# Side-chain changes in a minibinder for a GntR-type helix-turn-helix protein

This site asks a binder to handle several kinds of chemistry in a small space. Positively charged arginines project from a helix, polar side chains and backbone groups offer hydrogen bonds, and neighboring loops present aromatic and small nonpolar surfaces. The target is an HTH gntR-type domain-containing protein from Actinomycetes, and the sequence may be one domain of it.

Target sequence: MADAQEWHPDPNSRIYVYVQIAEHIIEDIRAKRLTVGSRLASEPDLSEEYGVAINTLRRAIRELRERGIVETVTSKGTFVIADPDTVTAAE

Starting minibinder, 63 residues: SIPASEMTDEELIDYLFDEAPEIAENGSPEAREIAEAILQTLNYTDLTRAGREALYRIIRRLQ

In silico complex, binder last:
């Protein structure tokens, strides 16, 4: 069986759940478990994997888009477009 | 302000995620408690259209 239950956000953390998810995906990219150019699992699949409502997962993906790390392409999915270590923190 | 009936499902959710944290951080004690409950609902409950509209109206009343 896959390790799909390996990580879930901590509901007791002071960090908002959608931020925890965004940071977890960033760590997957840093660790090369996701590479630039690769496609993320679907939003329904990720929401099921992380045990959150679909709209929380979508908010996390929106966070990654706002940071310039992913791009959503209509009908094709969401793709990693930048390494988090090469993206400057923009205000 | 925009009536809920004129917003898409996505716009309603985006509004809730944009505004509920601000109220939870900066509102009166009663408003903070309500906003935190809304965030918990968003995190773990898939909302119908009617649910999204109801939460939007609640957030608007707190503002």
């Amino acid at each position: 069986m896959a390790d799909a239950q390996e990580w879930h956000p901590d509901p007791n953390s002071r960090i908002y759940v959608y931020v925890q998810i965004a940071e977890h995906i960033i760590e997957d990219i840093r660790a090369k478990r996701l590479t630039v150019g690769s496609r993320l699992a679907s939003e329904p699949d990720l929401s099921e994997e992380y045990g959150v409502a679909i709209n929380t997962l979508r908010r996390a993906i929106r966070e990654l888009r706002e940071r310039g790390i992913v791009e959503t392409v209509t009908s094709k999915g969401t793709f990693v477009i930048a390494d988090p270590d090469t993206v400057t923190a923009a205000e | 302000s925009i009536p809920a009936s004129e917003m898409t499902d996505e716009e309603l959710i985006d509004y809730l995620f944009d505004e509920a944290p601000e109220i939870a951080e900066n509102g009166s004690p009663e408003a903070r408690e309500i906003a935190e409950a809304i965030l918990q609902t968003l995190n773990y409950t898939d909302l119908t259209r009617a649910g999204r509209e109801a939460l939007y109206r609640i957030i608007r009343r707190l503002q």

All structures and binding effects described here are computed, and nothing has been measured.

In the starting model, the binder's first helix meets target Y16, Y18, N55, T56, R59 and R62. Its second helix and the following loop meet target V17, V52, A53, I54 and T56. Each round makes changes to the current lead, initially the starting design, and is compared with it. Target residues are always labeled as such, and all others belong to the binder.

## Round 1: I13L and D14G

With I13L and D14G in helix 1, predicted binding is essentially unchanged, and the starting design stays. L13 keeps the contact with target N55 and adds target R58, while glycine gives up the salt bridge from D14 to target R62. Elsewhere, E10 engages target R62 and R65, and L42 loses its backbone hydrogen bond to target T56. The gains and losses may roughly cancel.

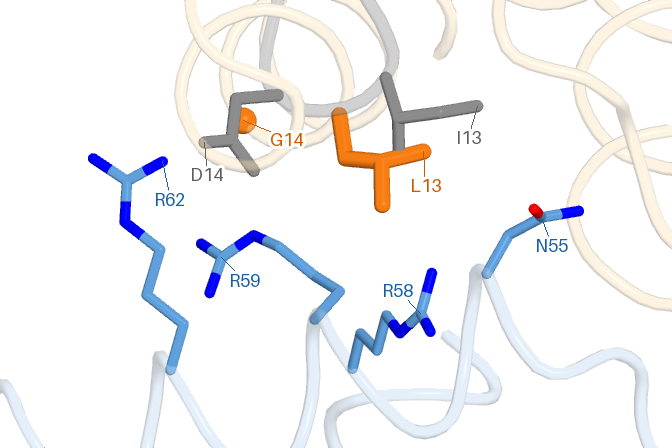
I13L and D14G with target N55, R58, R59 and R62, showing old side chains in gray, new ones in orange and target residues in blue. Here and below, any dashes link polar atoms that lie close in one sampled model; a bond that most other predictions lack is treated as absent in the text.

## Round 2: Y44I

Y44I, in helix 2, is disfavored by the calculation. The tyrosine rests against target V52, but the variant has no reliable placement from which to read new contacts. A shorter, branched side chain may cover this target loop less well than a broad ring.

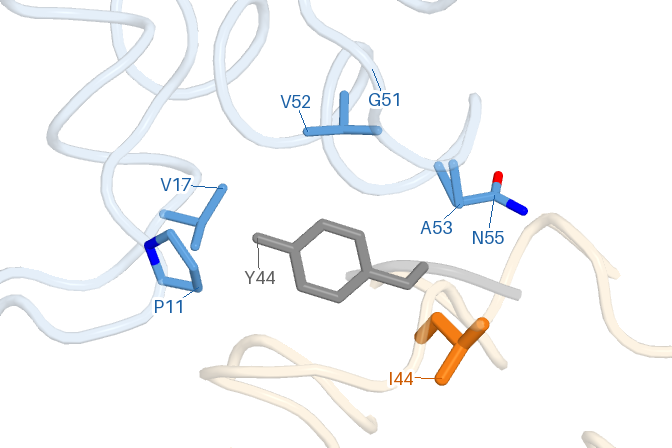
Y44I laid onto the earlier design's pose, with target P11, V17, G51, V52 and A53.

## Round 3: R52D

Predicted binding is reduced by R52D in helix 3. The arginine only grazes target N55, and the variant's pose is uncertain, so contacts do not explain the loss. Reversing the charge could disturb the binder's own helices.

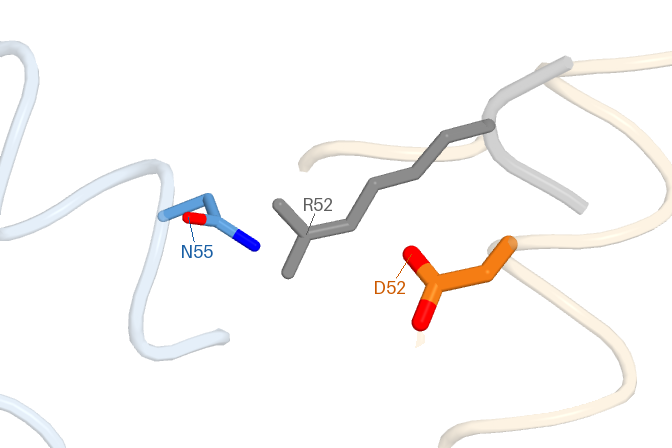
R52D superimposed on the earlier design's pose, with target N55.

## Round 4: F17R and L42I

Together, F17R and L42I reduce predicted binding. In the current lead, F17 of helix 1 lies against target Y18, N55, T56 and R59, and L42 of helix 2 makes its backbone hydrogen bond to target T56. The variant cannot be placed with confidence. A positive charge beside target R59 is a plausible cost, as is a beta-branched residue within a helix, but the two are not separated.

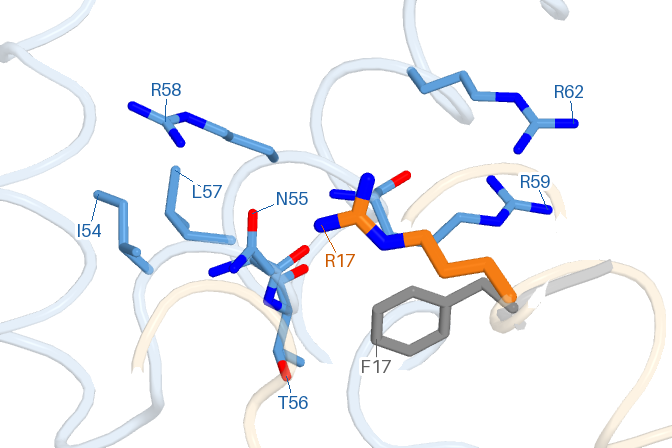
F17R on the earlier design's pose, with target residues including N55, T56, R59 and R62.

## Round 5: N43L

The calculation disfavors N43L in helix 2. N43 touches target V17, bonds backbone to backbone with target A53, and makes a backbone hydrogen bond to target T56. Leucine retains the same backbone groups, yet no dependable pose emerges. A purely nonpolar side chain may fit poorly among these hydrogen bonds.

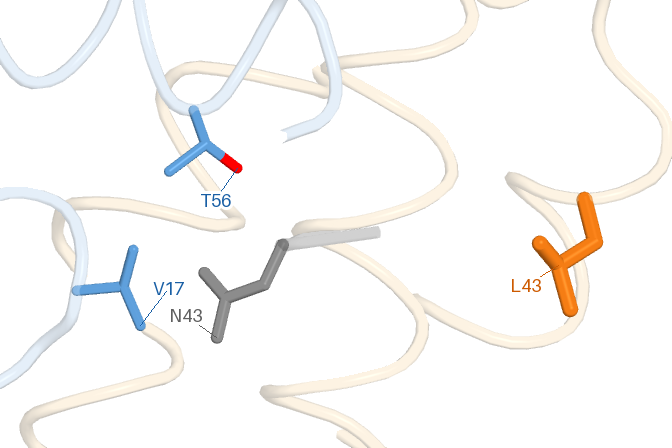
N43L overlaid on the earlier design's pose, with target V17 and T56.

## Round 6: D18Q and L39I

D18Q in helix 1 and L39I in helix 2 are disfavored as a pair. D18 forms a salt bridge with target R62, whereas L39 hardly reaches target Y16. The variant's contacts are unresolved. Losing an acid near the target's arginines could account for the result, although L39I may contribute.

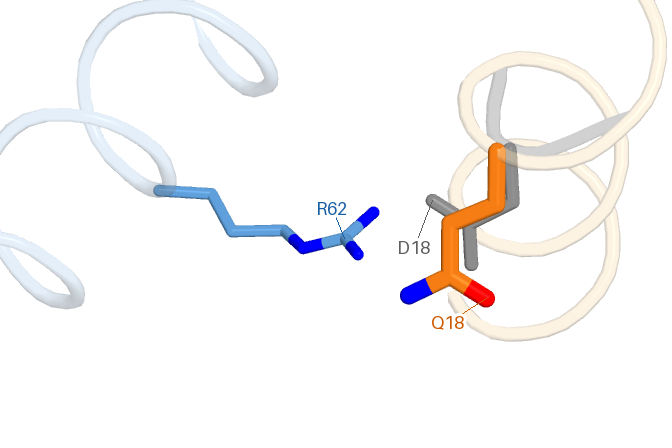
D18Q laid onto the earlier design's pose, with target R62.

## Round 7: D18G and Y44L

Combining D18G with Y44L lowers predicted binding, so the starting design remains the current lead. The changes remove the acid that pairs with target R62 and the ring that covers target V52, and the model offers no trustworthy arrangement. Either loss could matter, and glycine may also loosen helix 1.

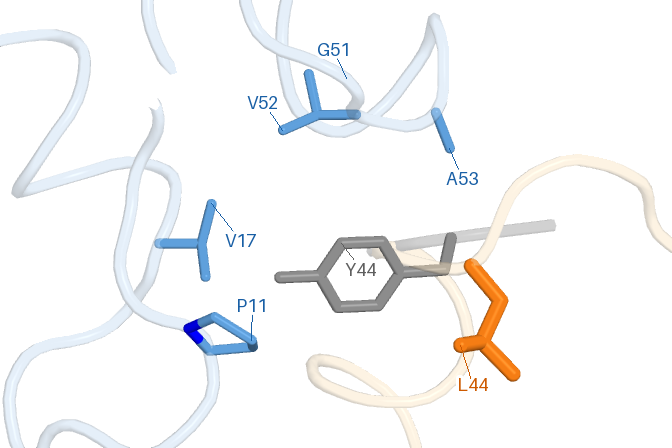
Y44L with target P11, V17, G51, V52 and A53.

## Round 8: P21E

With P21E in helix 1, predicted binding is greatly improved, and the variant becomes the current lead. Glutamate preserves proline's contact with target Y16 and adds a salt bridge to target R59. D18 now also pairs with target R59, and N43 gains a hydrogen bond to target T56.

The added charge pairing probably drives much of the gain. Replacing proline also restores a backbone NH, which may let the helix settle better against the site.

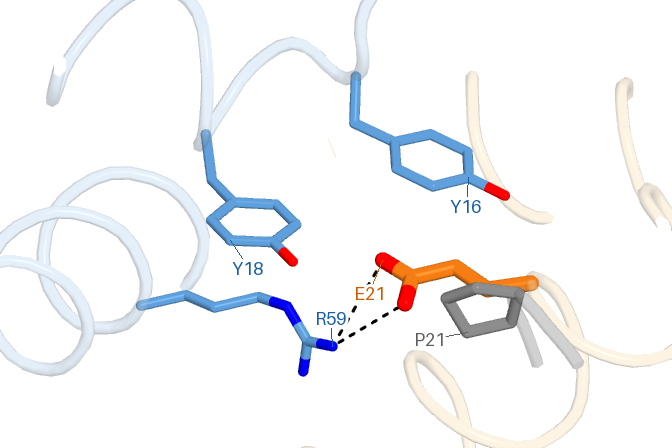
P21E with target Y16, Y18 and R59.

## Round 9: F17E

F17E, made on the lead that now carries E21, is disfavored by the calculation. Phenylalanine lies against target T56 and R59. Glutamate keeps the contact with target R59 and forms a salt bridge to it, but loses target T56. With D18 and E21 already serving that arginine, another acid may be worth less than the ring's packing.

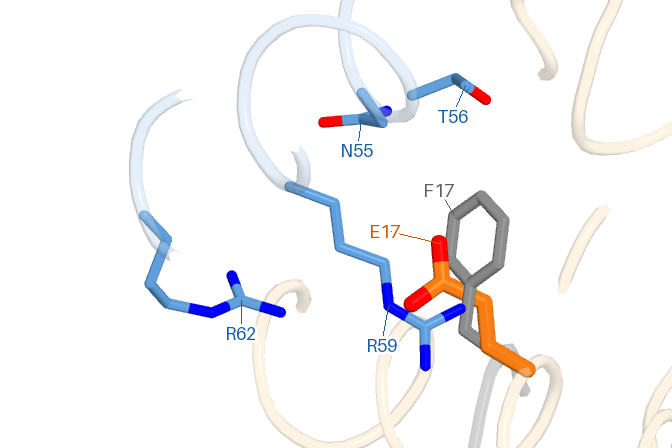
F17E with target N55, T56, R59 and R62.

## Round 10: Y44A and R52L

Y44A with R52L reduces predicted binding. In the current lead, Y44 spreads over target P11, G51 and V52, while alanine merely brushes target A53. L52 loses the arginine's marginal contact with target N55, and the backbone hydrogen bond from L42 to target T56 disappears. The missing ring is a likely cause, though this pair does not isolate it.

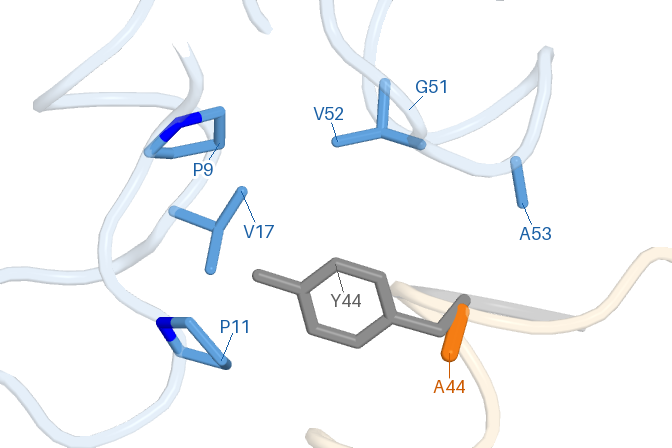
Y44A with target P9, P11, V17, G51, V52 and A53.

## Round 11: D14L

D14L is strongly disfavored by the calculation. Leucine cannot make the aspartate's salt bridge to target R62, and the variant has no well-defined pose. Glycine was tolerated here in round 1, alongside I13L and with E10 engaging target R62. The penalty may therefore reflect a bulky nonpolar group beside the arginine as well as an uncompensated loss of charge.

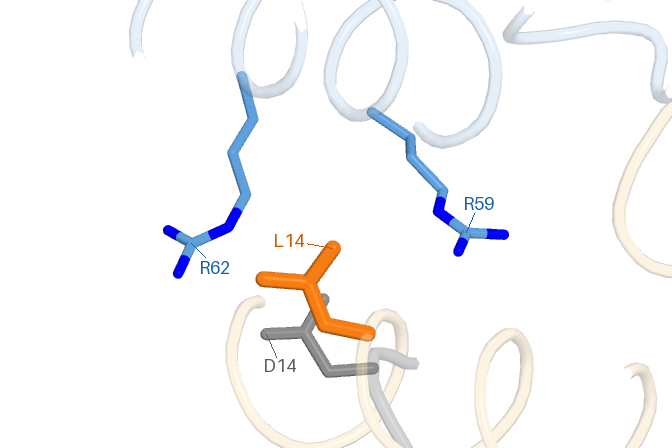
D14L with target R59 and R62.

## Round 12: L42A

Predicted binding is sharply reduced by L42A. L42 meets target T56 through a backbone hydrogen bond that alanine could in principle keep, yet the variant's placement is unreliable. The leucine side chain may support the binder's own fold and so hold that backbone in position.

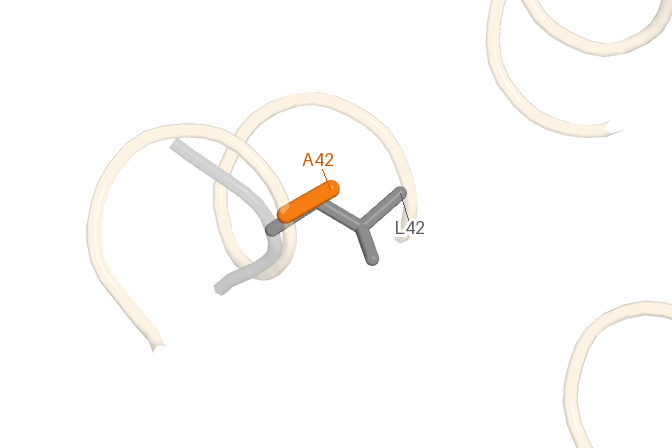
L42A, with no target residue close enough to be drawn.

## Round 13: L42Y

L42Y also greatly reduces predicted binding. The model is too uncertain to show whether the backbone bond to target T56 survives. Since both a smaller and a larger replacement fare badly, this position seems to need a close steric fit, perhaps within the binder itself.

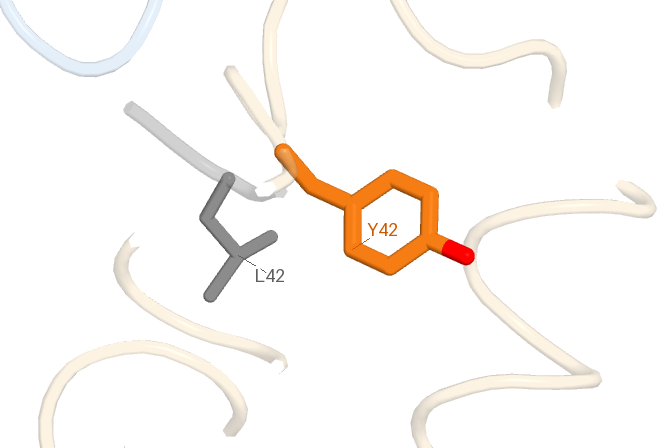
L42Y on the earlier design's pose, with no target residue near enough to show.

## Round 14: Q40H

Q40H, in helix 2, is favored by the calculation and joins E21 in the current lead. Glutamine and histidine both only skim target P11, so the contacts leave the gain unexplained. A subtle effect on local shape is possible.

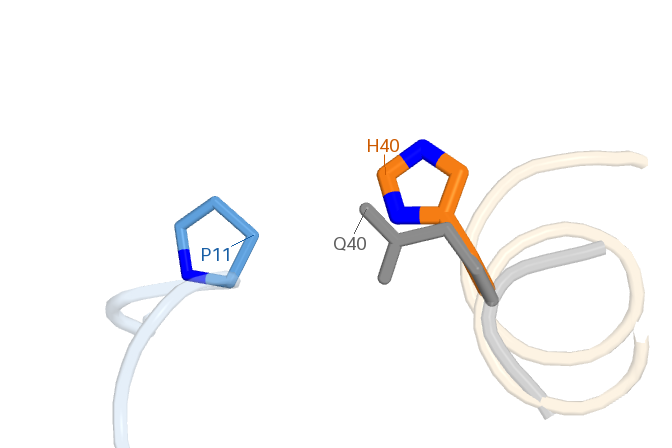
Q40H with target P11.

## Round 15: N43M and Y44V

When N43M and Y44V are combined, predicted binding is greatly reduced. In the current lead, N43 touches target V17 and hydrogen-bonds to target A53 and T56, while Y44 covers target P11, V17 and V52. No credible pose is found for the variant. Losing both the polar group and the ring echoes rounds 5 and 2, although each change's share is unknown.

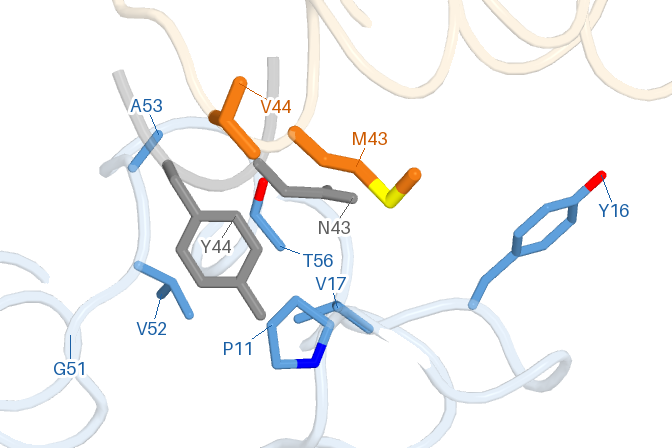
N43M and Y44V with target residues including P11, V17, V52, A53 and T56.

## Round 16: E6A

E6A leaves predicted binding about the same and is not carried forward. Neither residue at this loop position makes a lasting contact with the target. Negative charge appears to matter little where it has no partner.

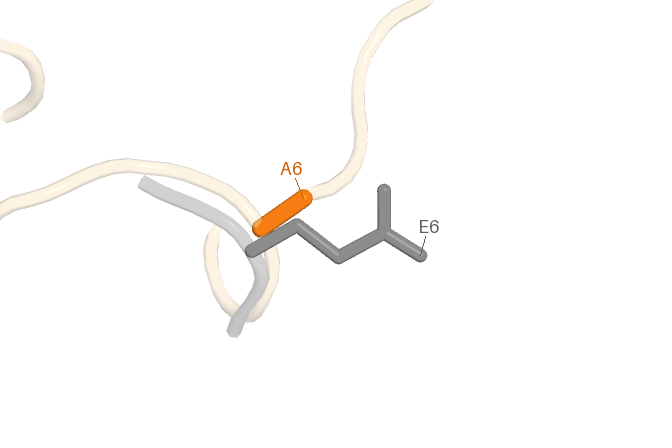
E6A, with no target residue within drawing distance.

## Round 17: T45W

The calculation disfavors T45W, in the loop after helix 2. Despite its size, tryptophan makes only the same glancing contact with target A53 as threonine. E10 gains a salt bridge to target R62, but Y44 loses its contact with target V17. The added bulk may shift the neighboring tyrosine without supplying useful packing of its own.

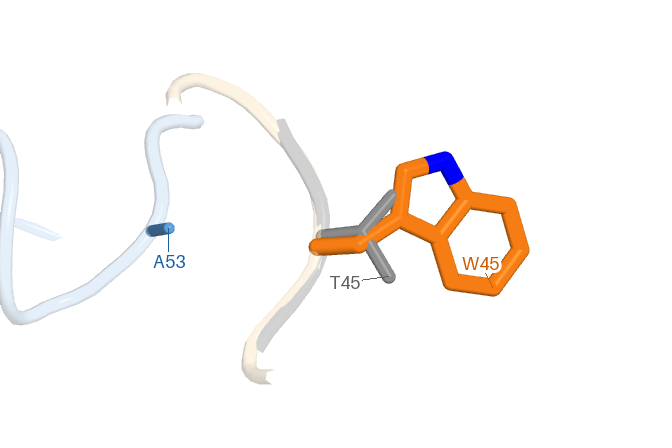
T45W with target A53.

## Round 18: F17W and Y44I

The pair F17W and Y44I is strongly disfavored. It alters both the ring lying on target T56 and R59 and the ring covering target P11, V17 and V52, and the new contacts cannot be assigned. Y44I alone was disfavored on the starting design. Tryptophan may add crowding, but it is not tested separately.

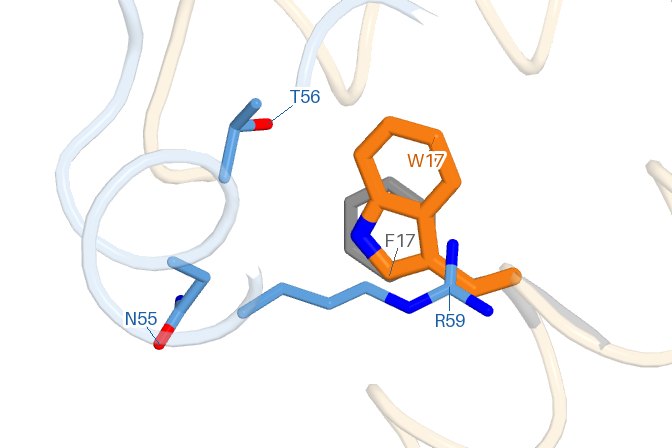
F17W laid onto the earlier design's pose, with target N55, T56 and R59.

## Round 19: N43D and D46N

With N43D in helix 2 and D46N in the following loop, predicted binding is improved, and both changes are kept. Like the asparagine before it, D43 touches target V17, bonds backbone to backbone with target A53 and hydrogen-bonds to target T56. N46 likewise retains the contact with target A53 and the hydrogen bond to the backbone of target I54.

The swap moves a negative charge while preserving shape and net charge. Its new location may suit the target better, but the unchanged contacts do not establish why, and neither change can take sole credit.

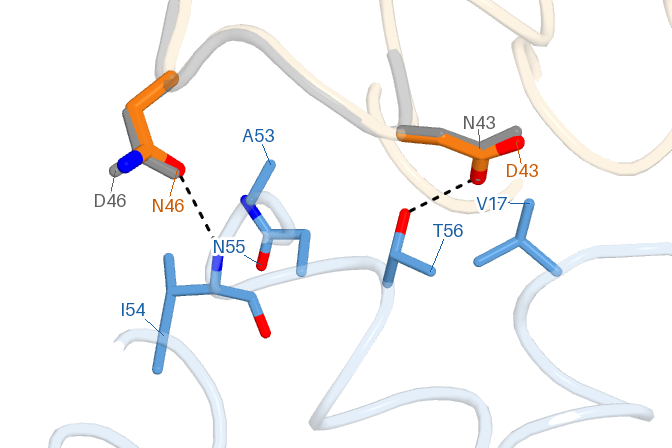
N43D and D46N with target V17, A53, I54, N55 and T56.

## The resulting design: P21E, Q40H, N43D and D46N

The best design overall is the lead from round 19, whose predicted binding is greatly improved over the start and whose interface is modeled with confidence.

Final sequence: SIPASEMTDEELIDYLFDEAEEIAENGSPEAREIAEAILHTLDYTNLTRAGREALYRIIRRLQ

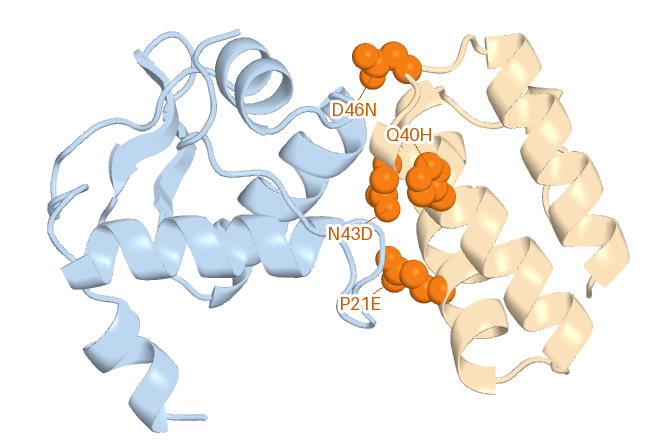
The whole final complex, with the target in pale blue, the binder in pale orange and side chains that differ from the start as orange spheres.

## What this target wants from a binder

Along helix 1, the predictions favor acids placed to meet the target's arginines: D14 for target R62, and D18 and E21 for target R59. Among these acids they favor phenylalanine at position 17, lying across target T56 and R59, even over a glutamate that adds a salt bridge. I13 rests on target N55, while E21, E25 and L39 gather around target Y16.

Along helix 2 and its loop, they favor compact polar residues at positions 43 and 46, with D43 and N46 the best pairing tried, hydrogen-bonding to target A53, T56 and I54. Tyrosine at position 44 covers target P11, V17, G51 and V52, and every variant replacing it is disfavored. Leucine is preferred at position 42 even though its target contact is a backbone bond. Histidine is favored at position 40 for reasons the contacts do not reveal.

The predictions argue against leucine at position 14, nonpolar residues at 43, smaller aliphatic residues at 44, resizing L42, tryptophan at 45 and aspartate at 52. They favor adding charge where it finds a partner while leaving the existing packing and backbone hydrogen bonds intact.